# Mutational analysis of a nanobody designed against a Nif11 domain-containing protein

The target was a Nif11 domain-containing protein from Selenomonadaceae.

Target sequence: MALDRSAVIDEVQKLVDAPSVYEGLKAKAEVFLEAVDTPQEKSAFRTLIDEIKSDVLTIDQLISFTESADGVALFGAQRAGEYNAAAKQAKEQGEDTCICPACQAGKEILANQAAIVS

Starting nanobody, numbered sequentially like the target: EVQLVESGGGVVQPGGSLRLSCAASGSVSNVDYWYWYRQAAGIERELIATILLRTFIAYVDSVKGRFTISRDNSENTMYLQMNSLRAEDTGLYYCAAIVTGDINGPKYWGQGTLVTVSS

The two are predicted to dock like this:
């Protein structure tokens, strides 16, 4: 289901509010939100889109990390296993992008960018 | 060749704050994966925080809510803001990085910076 302009703006707000979002991505998202309904809206959005494209993990990277010693150390064995299982299930359903809130908001913004820049 | 240099360690009272830095230099234009580790006397080095690419940040439960990892890509520098410090946070703090390649590949390591939390 395609998102309209206001729904895309809501996804950008989710990106800003995500607990694990990188500061540089958050800053560009905030610039876009401030530019909504101004002449700079589309250019700010294109800058945000370019940043998102380089910033998200793939589902395979998430699977690999949650199986690693580093992932187990950060999350603990139980939570790493749960995250790994959720990632594998999402991949089986066709997901290519990390399932964390920031990455999912980024994916939805990319998939619906025509609602802003068309 | 890449070198990582930590700074910002020191002595602080419980409840205090410190900000650690890790600067990458040498043959480096970007760092894909950044890590903070710490090591208390007599125990194994512990991964405590990571920033993977630019969107995925995670912390071990013992520091979550107190420590904040961040990066400045223009300076190839990672930071760790440490608030509400406790005696158990005392140790050597190491940065590590994977410049490019596999998320589980070999890491470059810094020499460590000492943090002492004592009254």
């Amino acid at each position: 289901m395609a998102l309209d302009r206001s729904a895309v703006i809501d996804e950008v707000q989710k990106l800003v509010d995500a607990p694990s979002v990188y500061e540089g991505l958050k800053a560009k998202a905030e610039v876009f939100l401030e530019a909504v309904d101004t002449p700079q809206e589309k250019s700010a959005f294109r800058t945000l889109i370019d940043e998102i494209k380089s910033d998200v993990l793939t589902i395979d990277q998430l699977i690999s990390f949650t199986e690693s010693a580093d992932g187990v150390a950060l999350f603990g064995a139980q939570r790493a296993g749960e995250y790994n299982a959720a990632a594998k299930q999402a991949k089986e359903q066709g997901e290519d992008t990390c399932i964390c809130p920031a990455c999912q908001a980024g994916k939805e913004i990319l998939a619906n960018q025509a609602a802003i820049v068309s | 060749e890449v070198q990582l240099v930590e700074s910002g360690g020191g002595v602080v009272q419980p409840g205090g704050s410190l900000r650690l830095s890790c600067a990458a230099s040498g043959s480096v234009s970007n760092v894909d994966y950044w890590y903070w580790y710490r090591q208390a006397a007599g125990i194994e080095r512990e991964l405590i925080a990571t920033i993977l690419l630019r969107t995925f940040i995670a912390y071990v439960d013992s520091v979550k809510g107190r420590f904040t990892i961040s990066r400045d890509n223009s300076e190839n520098t990672m930071y760790l803001q440490m608030n509400s410090l406790r005696a158990e946070d005392t140790g050597l703090y190491y940065c590590a990085a994977i410049v490019t390649g596999d998320i589980n590949g070999p890491k470059y390591w810094g020499q460590g910076t000492l943090v002492t939390v004592s009254s």

All structures and binding effects described here were predicted by computation, and none was measured.

(1) The mutant N30S/L53G/I103V was expected to be a weaker binder than the starting design, which remained the reference. Binder L53 in CDR2 had rested against target L57, and binder I103 in CDR3 against target F65, while N30 had no stable partner. Trimming two hydrophobic side chains plausibly cost packing, but the mutant could not be placed reliably on the target.

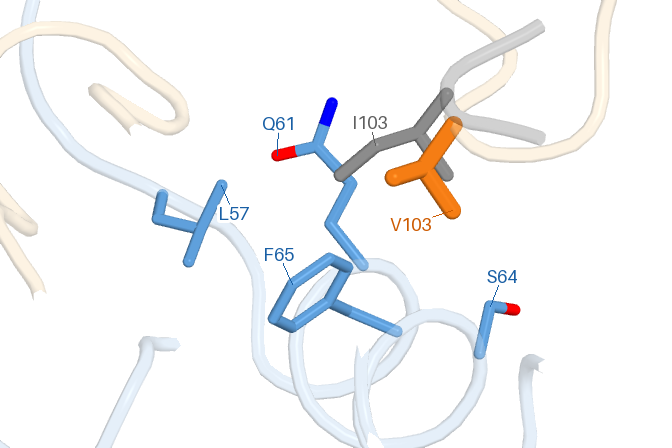
I103V near target L57, Q61, S64 and F65, with the old side chain in gray, the new one in orange and target residues in blue. Dashes in these pictures mark polar contacts in a single prediction; the text goes by what most predictions agree on, which may be fewer bonds.

(2) With L52M, predicted affinity fell, and leucine was retained. Methionine at this CDR2 position met the same target residues, L57 and F65, although binder N73 lost its hydrogen bond to target Y22. The contacts offered little explanation, but branched leucine may suit this hydrophobic patch better than a more flexible chain.

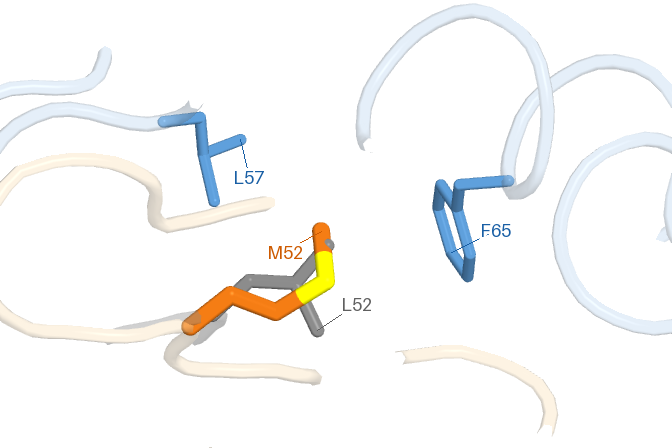
L52M beside target L57 and F65.

(3) I103T was predicted to be damaging and was discarded. Isoleucine had lain against the ring of target F65, whereas no dependable binding geometry emerged for threonine. Since this mutation was made alone, it suggested that a smaller, more polar side chain was a poor partner for that aromatic surface.

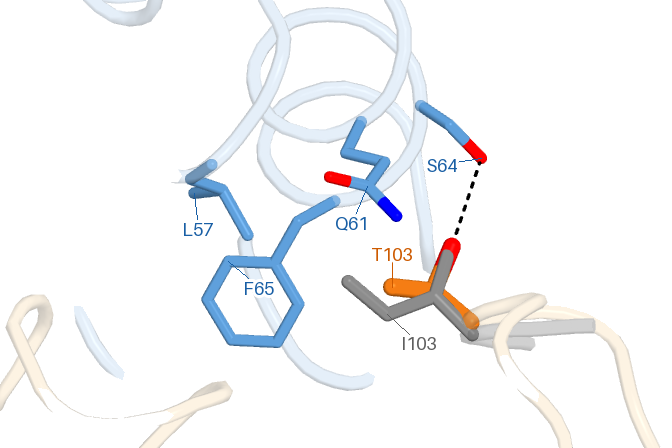
I103T with target L57, Q61, S64 and F65.

(4) Predicted binding was stronger with I57T, and this mutant became the reference. In CDR2, isoleucine had simply leaned on target S20. Threonine formed a backbone-to-backbone hydrogen bond with S20, made a further hydrogen bond to its backbone and contacted target Y22. Binder T55 also gained backbone pairing with Y22. A small hydroxyl-bearing side chain probably let CDR2 lie closely along this target loop while satisfying its polar groups.

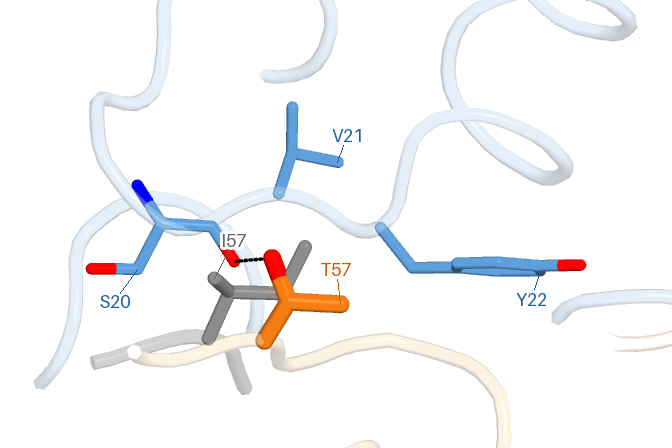
I57T alongside target S20, V21 and Y22.

(5) L53K/T55I/G101E was expected to enhance affinity, and all three mutations were carried forward. Binder K53 preserved the contact with target L57 and added a hydrogen bond to the backbone of target V56. At binder position 55, threonine's hydrogen bonds to the target backbone gave way to isoleucine packing against target D55, A102 and C103. Position 101 had no persistent contact before or after. The CDR2 changes were therefore the likelier contributors, although this mutant could not separate them.

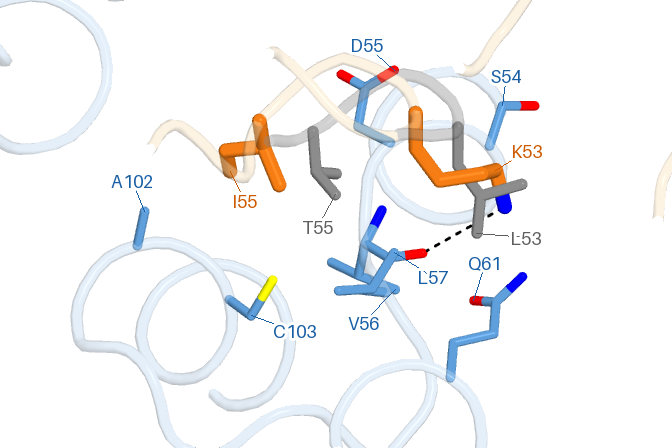
T55I and L53K among target D55, V56, L57, A102 and C103.

(6) Predicted affinity fell with I55T/I103V, leaving the reference unchanged. Binder T55 recovered hydrogen bonds to the backbones of target Y22 and D55 but surrendered target A102 and C103. Binder V103 touched target Q61, S64 and F65, where isoleucine had touched only Q61. The extra contacts may have failed to compensate for lost hydrophobic bulk at either position.

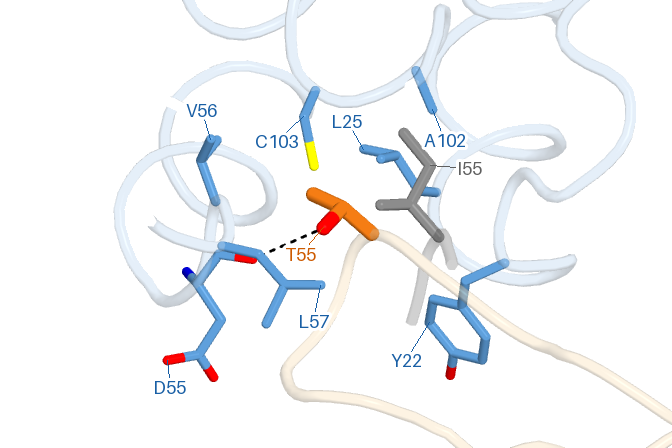
I55T with target Y22, L25, D55, V56, A102 and C103.

(7) L52Y/K53H was expected to be a much weaker binder and was set aside. Both new side chains reached target Q61, and binder H53 hydrogen-bonded to it in place of lysine's bond to the target V56 backbone. Binder Y33 lost its own bond to Q61, and binder I55 lost target A102. Two adjacent rings may have crowded this surface and shifted CDR2.

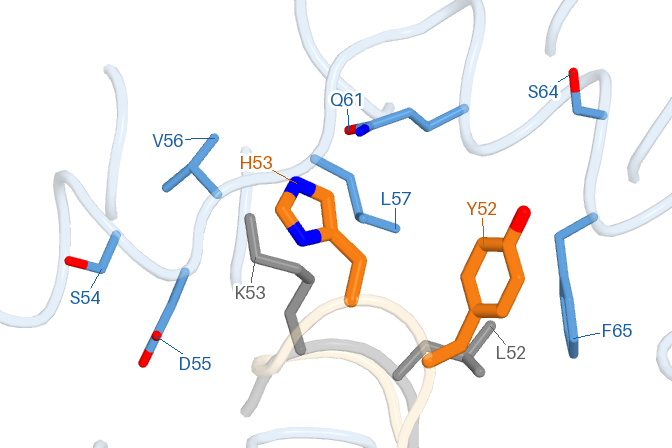
K53H and L52Y near target V56, L57, Q61 and F65.

(8) For L52Y/R54L/I103F, predicted binding was far weaker, and the reference stood. Binder R54 had formed salt bridges with target E51 and D55, and leucine lay against these acidic residues without offering a countercharge. Binder Y52 kept target F65 but lost L57, while binder F103 spread over target Q61, S64 and F65. Loss of charge pairing was a plausible cause, though the tyrosine shared with the previous mutant was also suspect.

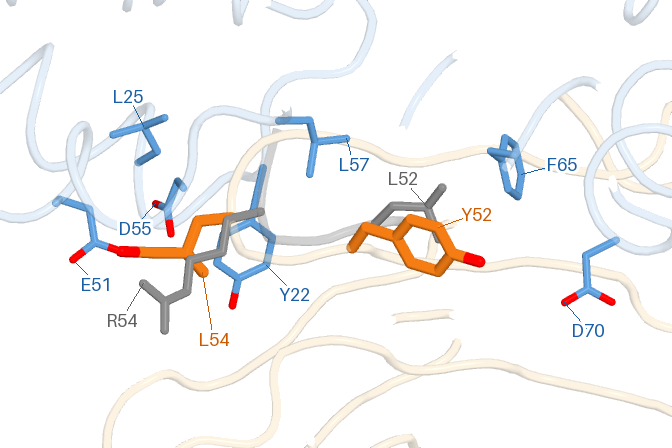
R54L and L52Y with target Y22, E51, D55, L57 and F65.

(9) K53G/K107N was predicted to be severely damaging and was not kept. In the reference, binder K53 had engaged target V56 and L57, and K107 in CDR3 had formed a salt bridge with target D70. The mutant gave no trustworthy model of the complex. Removing two positive charges facing an acidic target, along with the flexibility of glycine, could have accounted for the decline.

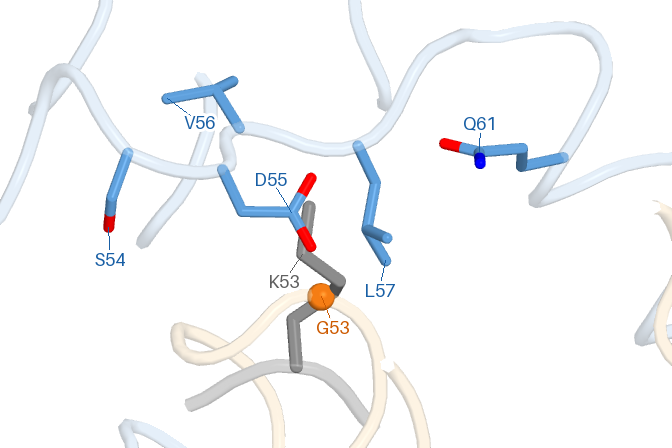
K53G beside target D55, V56, L57 and Q61.

(10) With Y33F, predicted affinity rose sharply, giving a new reference. This CDR1 tyrosine had hydrogen-bonded to target Q61, whereas phenylalanine only grazed target L57 and Q61. Binder I51, K53 and R54 gained packing against target Y22, D55 and E51 respectively, while binder F56 lost several partners. Removing the hydroxyl may have let CDR2 settle differently, but the local contacts did not explain so large a gain.

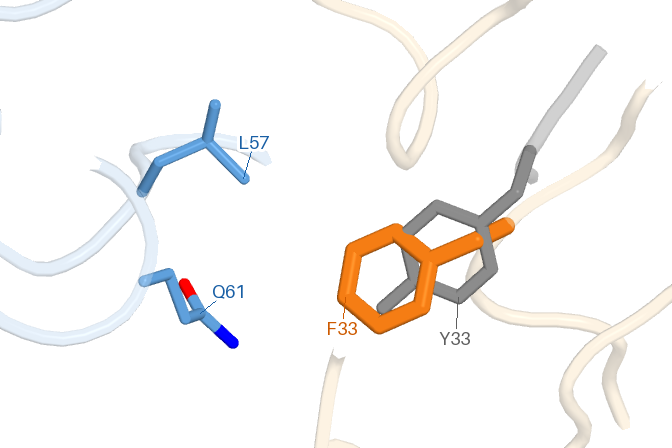
Y33F next to target L57 and Q61.

(11) A58M/N104Y was expected to reduce affinity, so neither mutation was retained. Binder M58 added target F75 to alanine's contact with L74. Binder N104 had scarcely reached target S64, whereas tyrosine lay against S64 and S68 and hydrogen-bonded to the S64 backbone and target E67. However, binder F56, V60 and I103 lost contact with target F75, L74 and Q61 respectively, suggesting that the larger side chains displaced their neighbours.

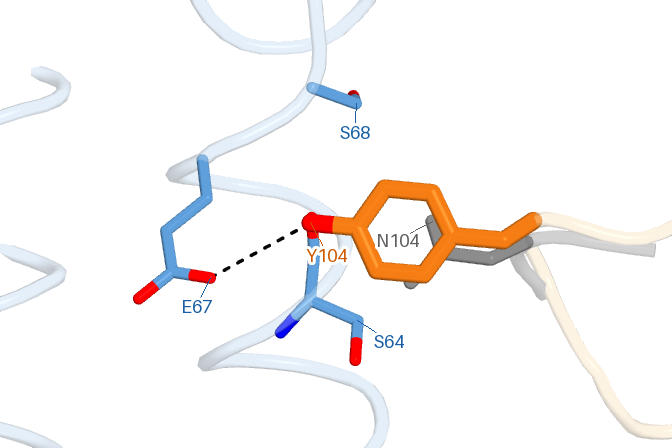
N104Y with target S64, E67 and S68.

(12) Predicted affinity fell steeply with I55T/T57L, and the mutant was dropped. Binder T55 lacked the contacts with target L57, A102 and C103 and the backbone pairing with target Y22 that isoleucine made in the reference. Binder L57 kept backbone pairing with target S20 but lost threonine's additional hydrogen bond there. The mutant apparently inverted the preferred pattern, hydrophobic at 55 and polar at 57, although each mutation's share was unresolved.

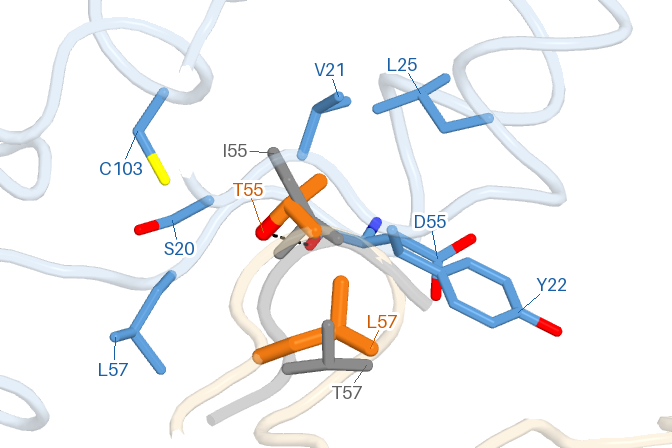
I55T and T57L among target S20, Y22, L25, D55, L57 and C103.

(13) D32N/A58L was predicted to be advantageous and became the reference. Position 32 in CDR1 made no lasting contact with either side chain. At binder position 58, alanine had reached only target L74, while leucine also met target F65 and F75. Filling this hydrophobic cluster was the most direct explanation, although removing a negative charge at 32 might also have helped. The earlier methionine had not reached F65, but it too had been tested only in combination.

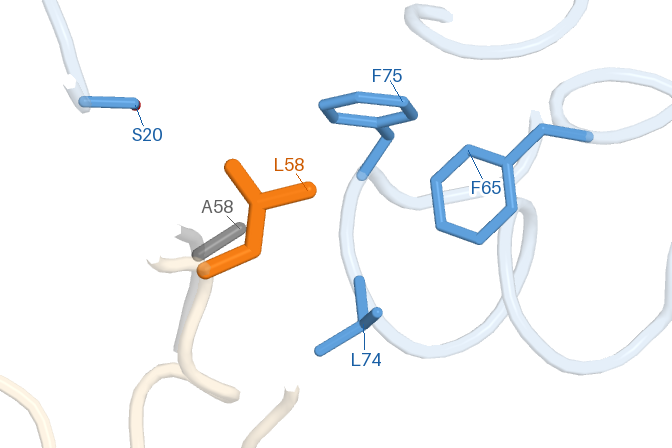
A58L near target F65, L74 and F75.

(14) I51R gave weaker predicted binding, and isoleucine stayed. Both side chains at this CDR2 position lay against target Y22, and the new arginine and binder R71 each gained a hydrogen bond to it. These gains did not account for the outcome. Partly burying a charge near another arginine may have cost more than the bonds returned.

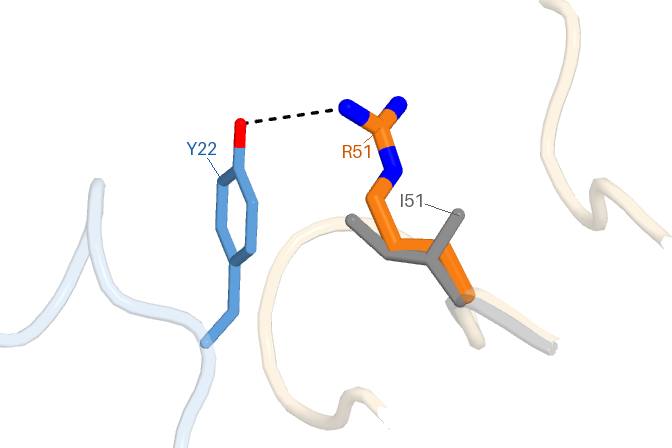
I51R beside target Y22.

(15) F56N was predicted to be tolerated, with essentially no change, and the reference kept phenylalanine. Its ring had touched target S20, L57, C100, A102 and C103. Asparagine instead hydrogen-bonded to S20, while binder I55 gained target V56 and L57. Either these interactions compensated, or the ring contributed less than its broad footprint implied.

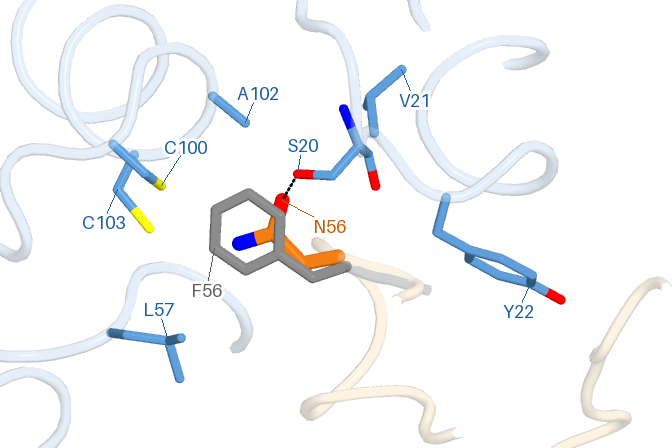
F56N with target S20, L57, C100, A102 and C103.

(16) The I55V mutant was expected to be a weaker binder and was rejected. Valine preserved backbone pairing with target Y22 and contact with target D55, but no longer reached target L25, A102 or C103. As the side chains differ by a single carbon, this isolated change suggested that the full length of isoleucine was needed to fill the site.

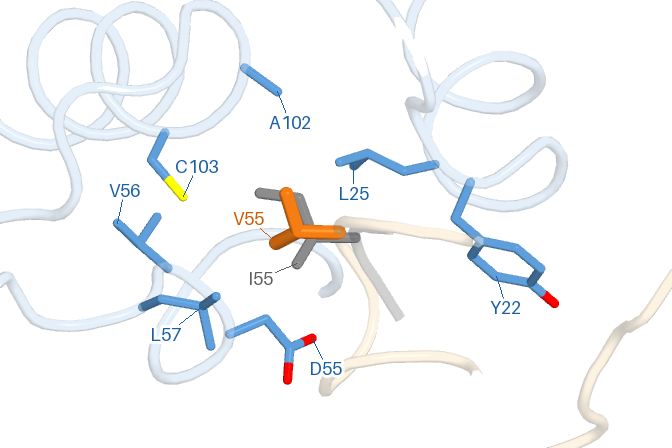
I55V among target Y22, L25, D55, A102 and C103.

(17) Y59S left predicted affinity about the same and was not adopted. Tyrosine and serine at this CDR2 position both merely brushed target L74, consistent with a peripheral site where side-chain size mattered little.

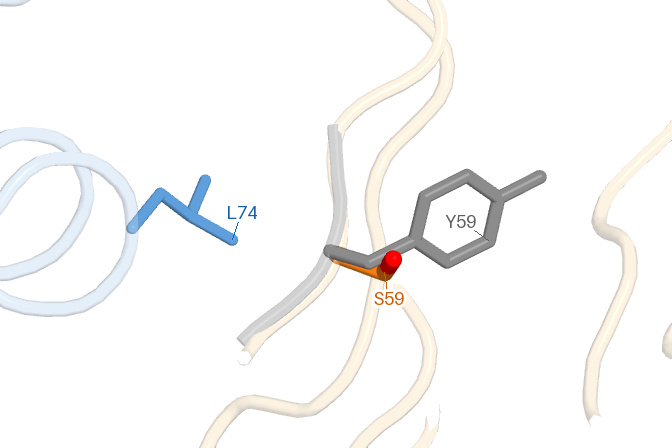
Y59S near target L74.

The best design overall was mutant 13, which carried D32N/Y33F/L53K/T55I/I57T/A58L/G101E. Its interface was modelled with confidence, and its predicted binding was far stronger than that of the starting nanobody.

Final sequence: EVQLVESGGGVVQPGGSLRLSCAASGSVSNVNFWYWYRQAAGIERELIATILKRIFTLYVDSVKGRFTISRDNSENTMYLQMNSLRAEDTGLYYCAAIVTEDINGPKYWGQGTLVTVSS

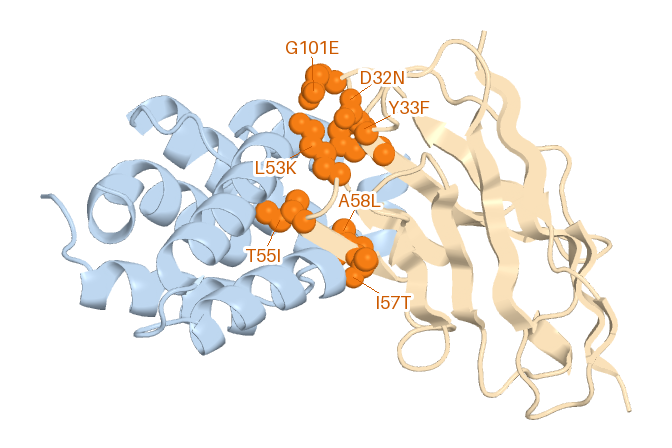
The final complex, with the target in pale blue, the binder in pale orange and side chains that differ from the start as orange spheres.

Taken together, the predictions favored an interface carried mainly by CDR2, with backbone hydrogen bonds to target S20 and Y22. Single mutations supported isoleucine at binder position 55, reaching target L25, A102 and C103, and a small polar threonine at 57 beside target S20. They also favored isoleucine over arginine at 51, leucine over methionine at 52, isoleucine over threonine at 103 and, strongly, phenylalanine over tyrosine at 33.

Evidence from combined mutations was less specific. It pointed to leucine at binder position 58 against target F65, L74 and F75, and to basic residues at 53, 54 and 107 facing the acidic target residues E51, D55 and D70. Binder positions 56 and 59 each accepted a smaller polar residue. The predictions disfavored shortening I55, as well as combinations that placed tyrosine at 52, removed the basic side chains or enlarged 58 and 104 together. Additional contacts or hydrogen bonds did not by themselves ensure stronger predicted binding.